A tyrosine sits in the middle of this binding site, on a helix it shares with other aromatic residues, beside a pair of strands. The target is a viral cyclic-phosphate processing receiver domain-containing protein, and its partner is an 84-residue minibinder. Structures and outcomes here are computed rather than measured, with each change judged by how a prediction model scores the interface.

Target: MKQIIFLDDERVIQDVTWLDYSKMDNSKWSGAYVISQSSASRLISYIKHYGKYFDWENTLFSLDHDLQDFDGEEESTGYTFIKWLVDFMVKNEISLQHLHVVVHSQNPVGKENIEKYISNAKLHYLEF

Starting binder: SKYYIKYKLLAKELFLFIQKLAAEGKITVDFDFLIDDIDNPDNELLTIVRMIKSLPDEIKKSPEFEKLLEKYGVDPDKVEFIEE

Backbone model:
């Protein structure tokens, strides 16, 4: 079953009018079930419990960057989340070939940082 | 062993069953309940019990759910025993 995991502290997926999820990747994500999460820490807990059961090839992560998720002075962002997710997948022998991410954040620096991290991680782990 | 394999397969199939029902709009999944109070995410028995408890009674009485448990030799009454 196709799913979109939508990480955003303020929006629902219908608020993201600058992306057409139904047409992305040759309509791969059309009719996908949407899971909305407002907190990186809650999403991490969910993946720790249930991530081994995911159909990763049919799972799209849609990430905001700015999540207003503070632990003292440190903010957990979409970038913090993606770093954790890559580590989780590698540790659990889940191929990064099946990591599908779109960054719906309107923060251009945050978006670029997430996209670069994913590209570099795929290059590193798929070549070695 | 035989029980270890059965619990892994049951947990996966039950997760997919719940996701299908949620996608069809037949249930609302309480994610806070699914992740609350789990100290060991690798405990398939606790994961199975928690997923079953998240289901409405009408789903638990459905032929589809009963067939799923029967496929893995799980008695619904024994699920309540595991709860301790």
């Amino acid at each position: 079953m196709k799913q979109i995991i939508f990480l955003d502290d303020e929006r629902v997926i219908q608020d993201v009018t600058w992306l057409d999820y139904s047409k992305m990747d040759n309509s791969k994500w059309s009719g996908a079930y949407v899971i909305s999460q407002s907190s990186a820490s809650r999403l991490i807990s969910y993946i720790k419990h249930y991530g081994k059961y995911f159909d990763w090839e049919n799972t799209l992560f849609s990430l905001d960057h700015d999540l207003q998720d503070f632990d003292g002075e440190e903010e957990s962002t979409g970038y913090t989340f993606i770093k954790w997710l890559v580590d989780f997948m590698v540790k659990n022998e889940i191929s990064l070939q099946h990591l599908h991410v779109v960054v719906h954040s309107q923060n251009p620096v945050g978006k670029e940082n997430i996209e670069k991290y994913i590209s570099n991680a795929k290059l590193h782990y798929l070549e070695f | 062993s035989k029980y270890y394999i059965k619990y892994k397969l049951l947990a996966k199939e039950l997760f997919l069953f719940i996701q299908k029902l949620a996608a069809e709009g037949k249930i609302t999944v309480d994610f806070d309940f699914l992740i609350d109070d789990i100290d060991n995410p690798d405990n398939e028995l606790l994961t199975i019990v928690r997923m079953i408890k998240s289901l409405p009674d009408e789903i638990k009485k459905s032929p589809e759910f009963e067939k799923l448990l029967e496929k893995y030799g799980v008695d619904p009454d024994k699920v309540e025993f595991i709860e301790e």

That tyrosine is the target's Y50, flanked by Y46, H49 and Y53. Each trial makes replacements in the working design, the best binder so far.

## Trial 1: Two acids and an alanine

What does A22L+D32N+D42N do?

Result: Predicted affinity is lower. Binder A22, in helix 1, rests against target Y33, while D32 in helix 2 and D42 in a loop form salt bridges with target R42 and K52. Asparagine removes both charges and leucine adds bulk, but the variant has no reliable pose to show which matters.

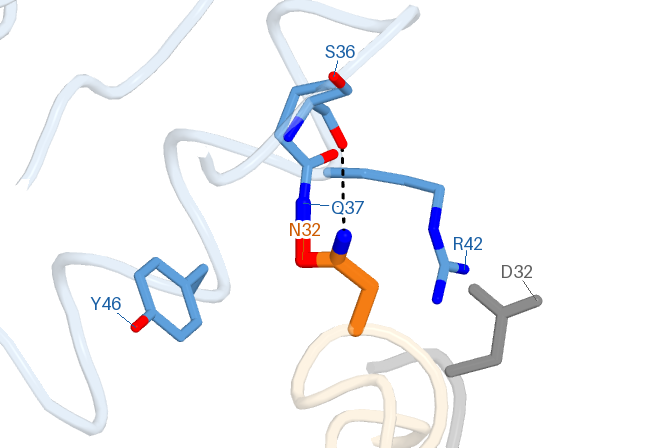
D32N near target Q37, R42 and Y46, with the old side chain gray, the new one orange and target residues blue. Throughout, dashed lines are the polar contacts of just the one model drawn; the text goes by what most predictions agree on, which may be fewer bonds.

## Trial 2: Glutamine and phenylalanine

How does Q19A+F31L fare?

Result: It is far inferior by the score. In helix 1, Q19 touches target M1 and hydrogen-bonds to Q3; in helix 2, F31 lies against target I35 and Y46. Both side chains shrink and the binder's placement becomes uncertain, with neither replacement isolated.

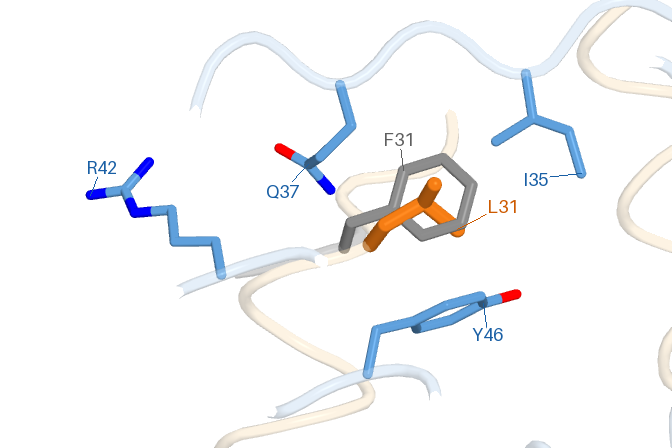
F31L beside target I35, R42 and Y46.

## Trial 3: An isomer in the loop

What follows from I38L?

Result: Predicted affinity is much lower. Loop residue I38 leans on target H49, and with leucine the model finds no convincing complex. The two are equally large and similarly hydrophobic, so isoleucine's branching close to the backbone probably matters.

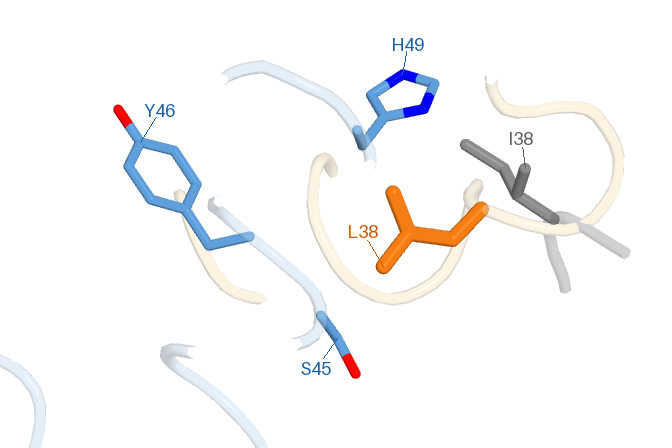
I38L near target S45, Y46 and H49.

## Trial 4: Neighboring alanines

What about A22G+A23L in helix 1?

Result: The pair is far inferior by the score. These alanines meet target Y33 and M1, and the variant docks unreliably. Glycine may loosen the helix, or leucine may crowd M1.

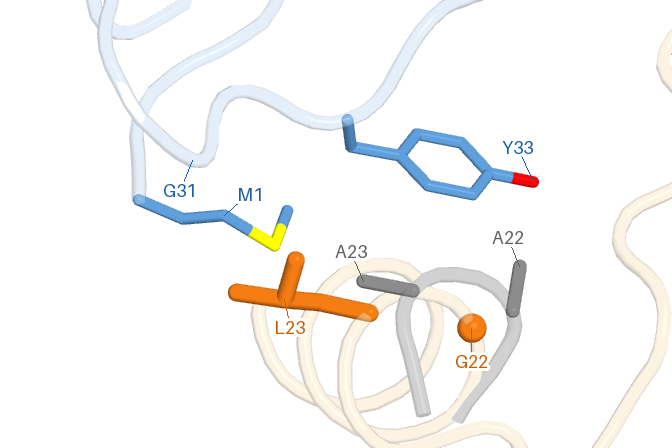
A22G and A23L with target M1, G31 and Y33.

## Trial 5: Around the tyrosines

How does K8D+L34F+R50W compare?

Result: Predicted affinity is lower. L34 in helix 2 holds target Y50 through packing and a backbone hydrogen bond. Binder K8 (helix 1) and R50 (helix 3) only graze target Y53 and Y50. Two new aromatic side chains could crowd Y50, though no dependable pose confirms this.

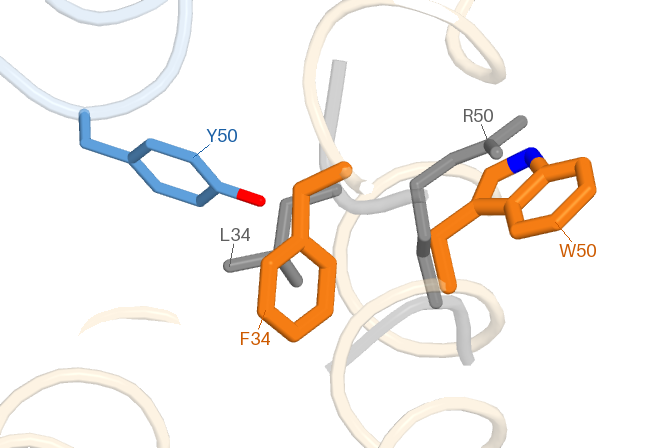
L34F and R50W around target Y50.

## Trial 6: Early in helix 1

What happens with K8I+A11Y?

Result: By the score, this variant is far inferior. A11 nestles against target Y53, which K8 just brushes. The new complex is poorly defined, possibly because tyrosine cannot fit where a methyl group sits.

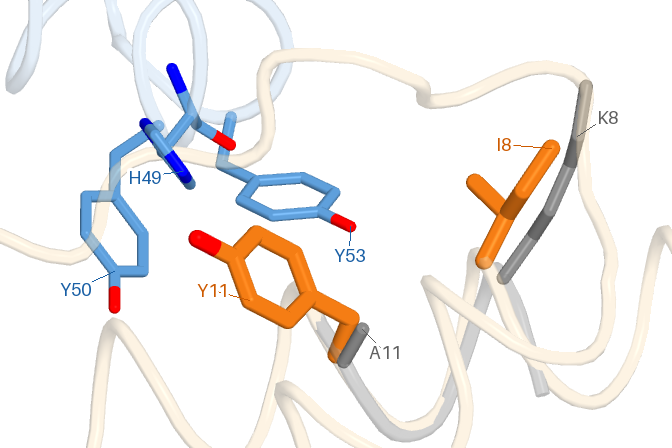
K8I and A11Y, laid onto the earlier pose, near target H49, Y50 and Y53.

## Trial 7: The loop proline

What is the effect of P41D?

Result: Predicted affinity is lower. P41 packs against target H49, and its backbone hydrogen-bonds to K52. Aspartate gives no trustworthy pose, perhaps because the loop loses proline's rigidity and nonpolar surface.

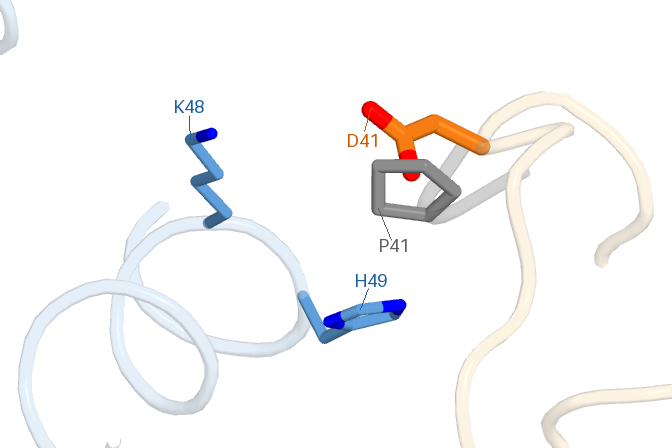
P41D beside target K48 and H49.

## Trial 8: Three separate spots

Where does A22V+P41T+R50E land?

Result: It is far inferior by the score, with uncertain docking. Valine adds bulk at target Y33, threonine removes the proline at H49, and glutamate reverses a charge near Y50. Losing proline again plausibly contributes, but the effects cannot be separated.

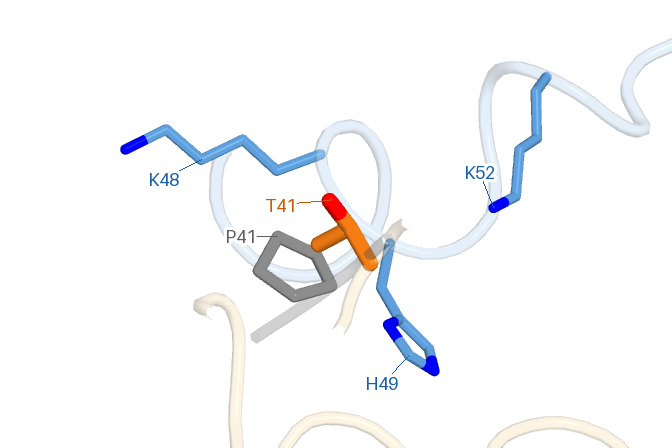
P41T near target K48, H49 and K52.

## Trial 9: The start of helix 2

What does F31P do?

Result: Predicted affinity is higher, and this becomes the working design. Proline keeps phenylalanine's contacts with target I35 and Y46. Nearby, binder V29 gains packing and a backbone hydrogen bond with target Y33, and D32 gains a hydrogen bond to Q37. Proline suits the first turn of a helix, and its compact ring may let this stretch settle closer to the target's strand.

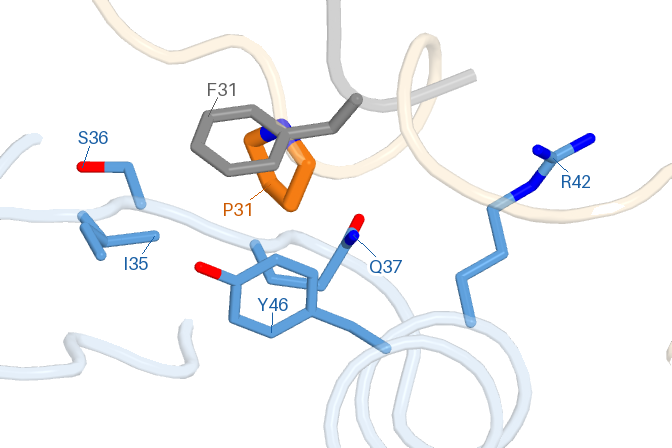
F31P among target I35, Q37, R42 and Y46.

## Trial 10: A charge in helix 1

How does A23K fare?

Result: Predicted affinity is much lower. Alanine's methyl group touches target M1, whereas lysine leaves the binder without a credible placement. Together with the earlier leucine variant, this suggests little room for a long side chain.

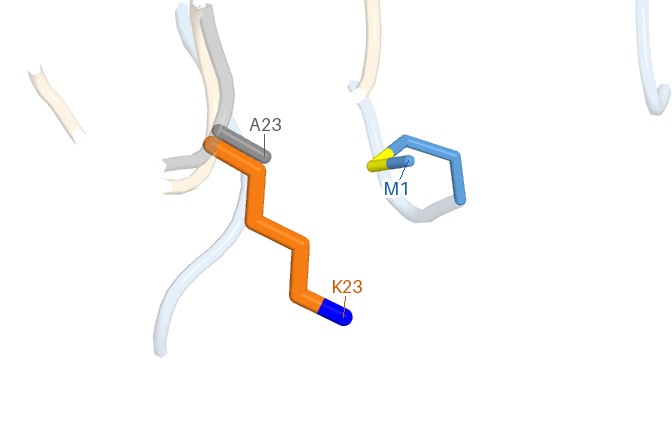
A23K, laid onto the earlier pose, beside target M1.

## Trial 11: Helix 2 and its loop

What comes of I35G+N40D?

Result: The pair is superior by the score and is carried forward. Binder I35 packs against target R42, S45, Y46 and H49; glycine trades all that for a backbone hydrogen bond to S45. Loop position 40 skims H49 before and after. Binder Q19, K20 and D39 also lose interactions with target Q3, M1 and S45, respectively. The contacts do not explain the gain.

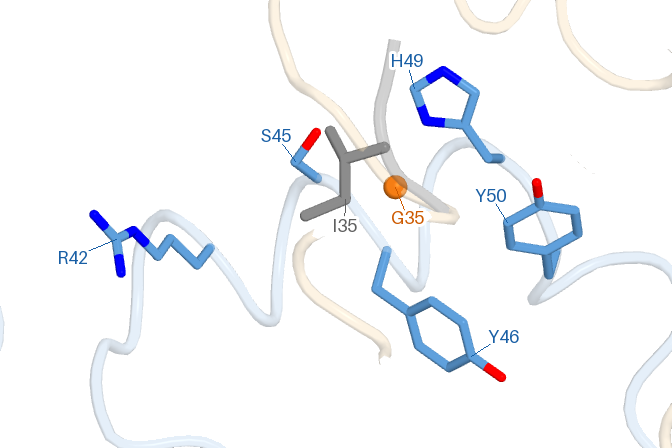
I35G facing target R42, S45, Y46 and H49.

## Trial 12: Helices 1 and 3

What about A22F+M51S?

Result: It is far inferior by the score, and no clear pose emerges. Phenylalanine may be too large beside target Y33, while serine probably cannot supply the nonpolar cover that M51 gives target Y50.

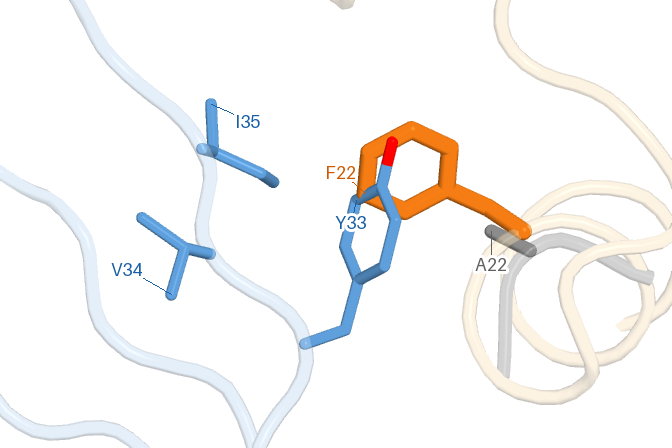
A22F, laid onto the earlier pose, near target Y33, V34 and I35.

## Trial 13: Branched side chains

How does V29L+G35I+T47I compare?

Result: Predicted affinity is higher, making this the working design. Loop residue L29 keeps valine's contacts with target Y33. The restored I35 exchanges glycine's hydrogen bond for packing against target R42, S45 and Y46. In helix 3, I47 reaches both H49 and Y50, where threonine meets only Y50. Binder L34 loses contact with Y46, but more nonpolar surface against the target helix plausibly compensates. No single replacement can take the credit.

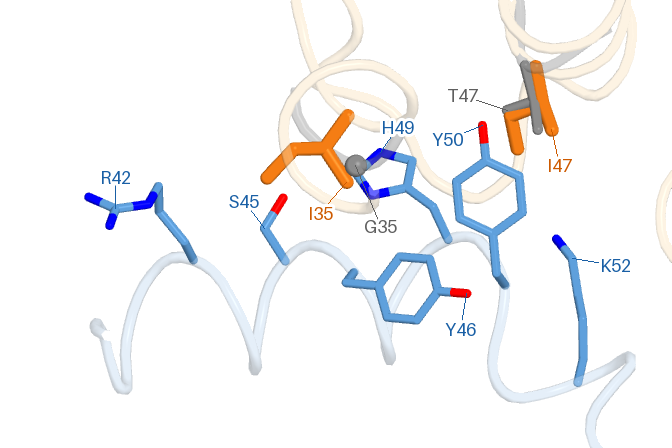
G35I and T47I along target R42, S45, Y46, H49 and Y50.

## Trial 14: The helix 2 aspartate

What is the effect of D32G?

Result: Predicted affinity is about the same, so D32 stays. Glycine gives up the hydrogen bond to target Q37 and the salt bridge to R42, while binder P31 picks up packing against Q37. Those polar links appear dispensable here.

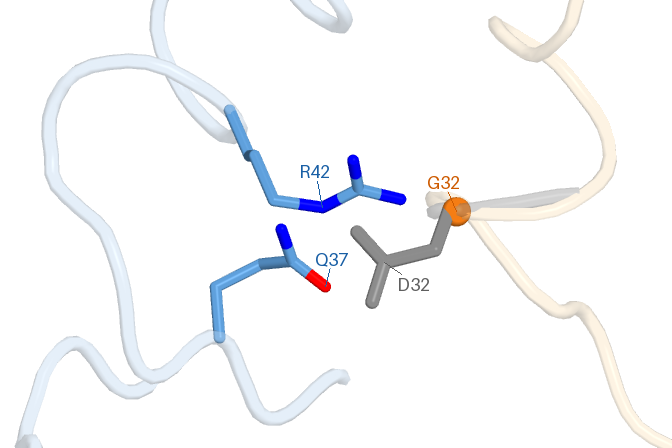
D32G beside target Q37 and R42.

## Trial 15: Within helix 3

What does I48V do?

Result: The variant is level by the score and is not kept. Neither side chain steadily touches the target. Binder I35 and I38 gain contacts with target H49, and D42 a salt bridge with K52, without evident benefit.

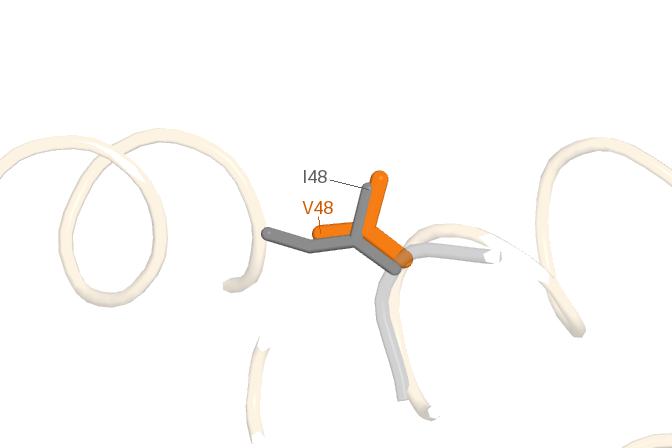
I48V, with no target residue close enough to be drawn.

## Trial 16: Larger side chains

What follows from F15Y+D39W+I47R?

Result: Predicted affinity is much lower, and the pose is unresolved. F15 in helix 1 sits among target Y46, Y50, Y53 and F54, I47 covers H49 and Y50, and loop residue D39 hardly reaches H49. A hydroxyl or charge in the aromatic cluster could be costly, as could tryptophan's bulk.

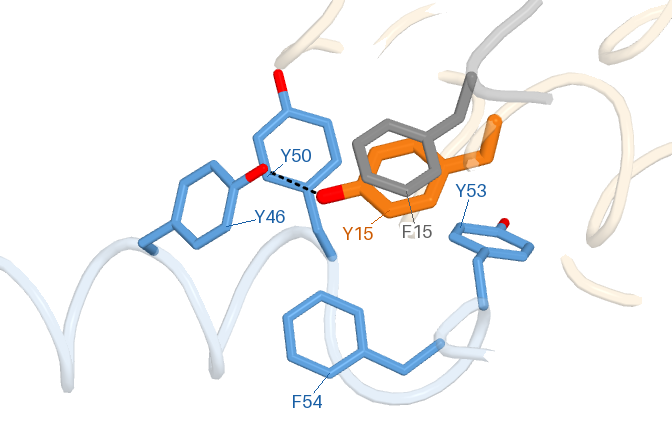
F15Y among target Y46, Y50, Y53 and F54.

## Trial 17: Polar groups around helix 2

How does L29Y+I35N+D39T fare?

Result: It is far inferior by the score. Binder Y29 keeps its hold on target Y33 and adds packing with I35 and Y46, plus a hydrogen bond to Y46. Binder N35 hydrogen-bonds to S45 and H49 but stops packing against R42, and T39 loses the faint touch on H49. The new bonds may not repay the cost of burying polar groups, though the contacts leave the cause open.

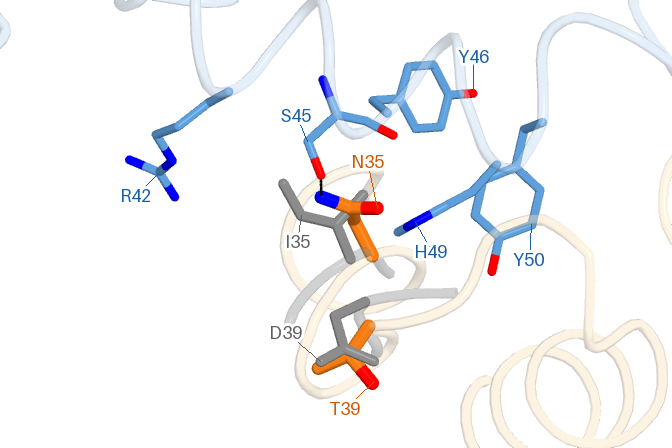
I35N and D39T near target R42, S45, Y46, H49 and Y50.

## What this target wants

The best design comes from trial 13 and carries V29L+F31P+N40D+T47I. Its predicted affinity is much higher than the starting binder's, and its interface is confidently modelled.

Final binder: SKYYIKYKLLAKELFLFIQKLAAEGKITLDPDFLIDDIDDPDNELLIIVRMIKSLPDEIKKSPEFEKLLEKYGVDPDKVEFIEE

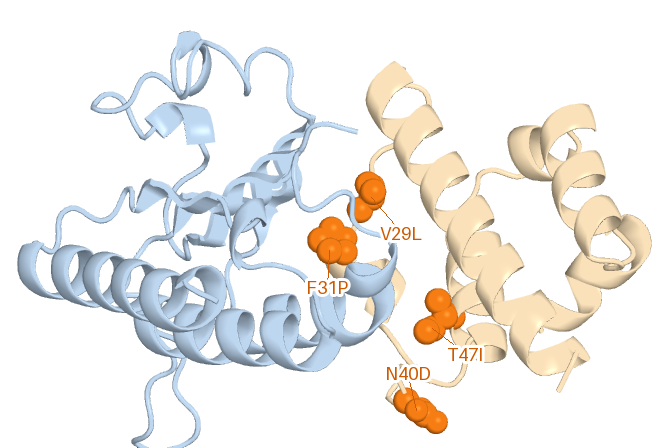
The final complex, target pale blue and binder pale orange, with side chains that differ from the start as orange spheres.

The predictions favor nonpolar cover for the target's aromatic helix. Binder F15, L34, I47 and M51 surround target Y50, I35 lies against Y46, and I38 and P41 meet H49. Toward the strands, they favor proline at binder position 31, with L29 against target Y33. Small alanines remain at 11, 22 and 23, although only 23 is tested alone.

They disfavor leucine at 38, aspartate at 41 and lysine at 23, and, less certainly, added bulk at 11 or 22 and polar groups in the aromatic cluster. Peripheral polar links seem less important: D32's salt bridge can go at little predicted cost, and extra hydrogen bonds do not guarantee higher predicted affinity.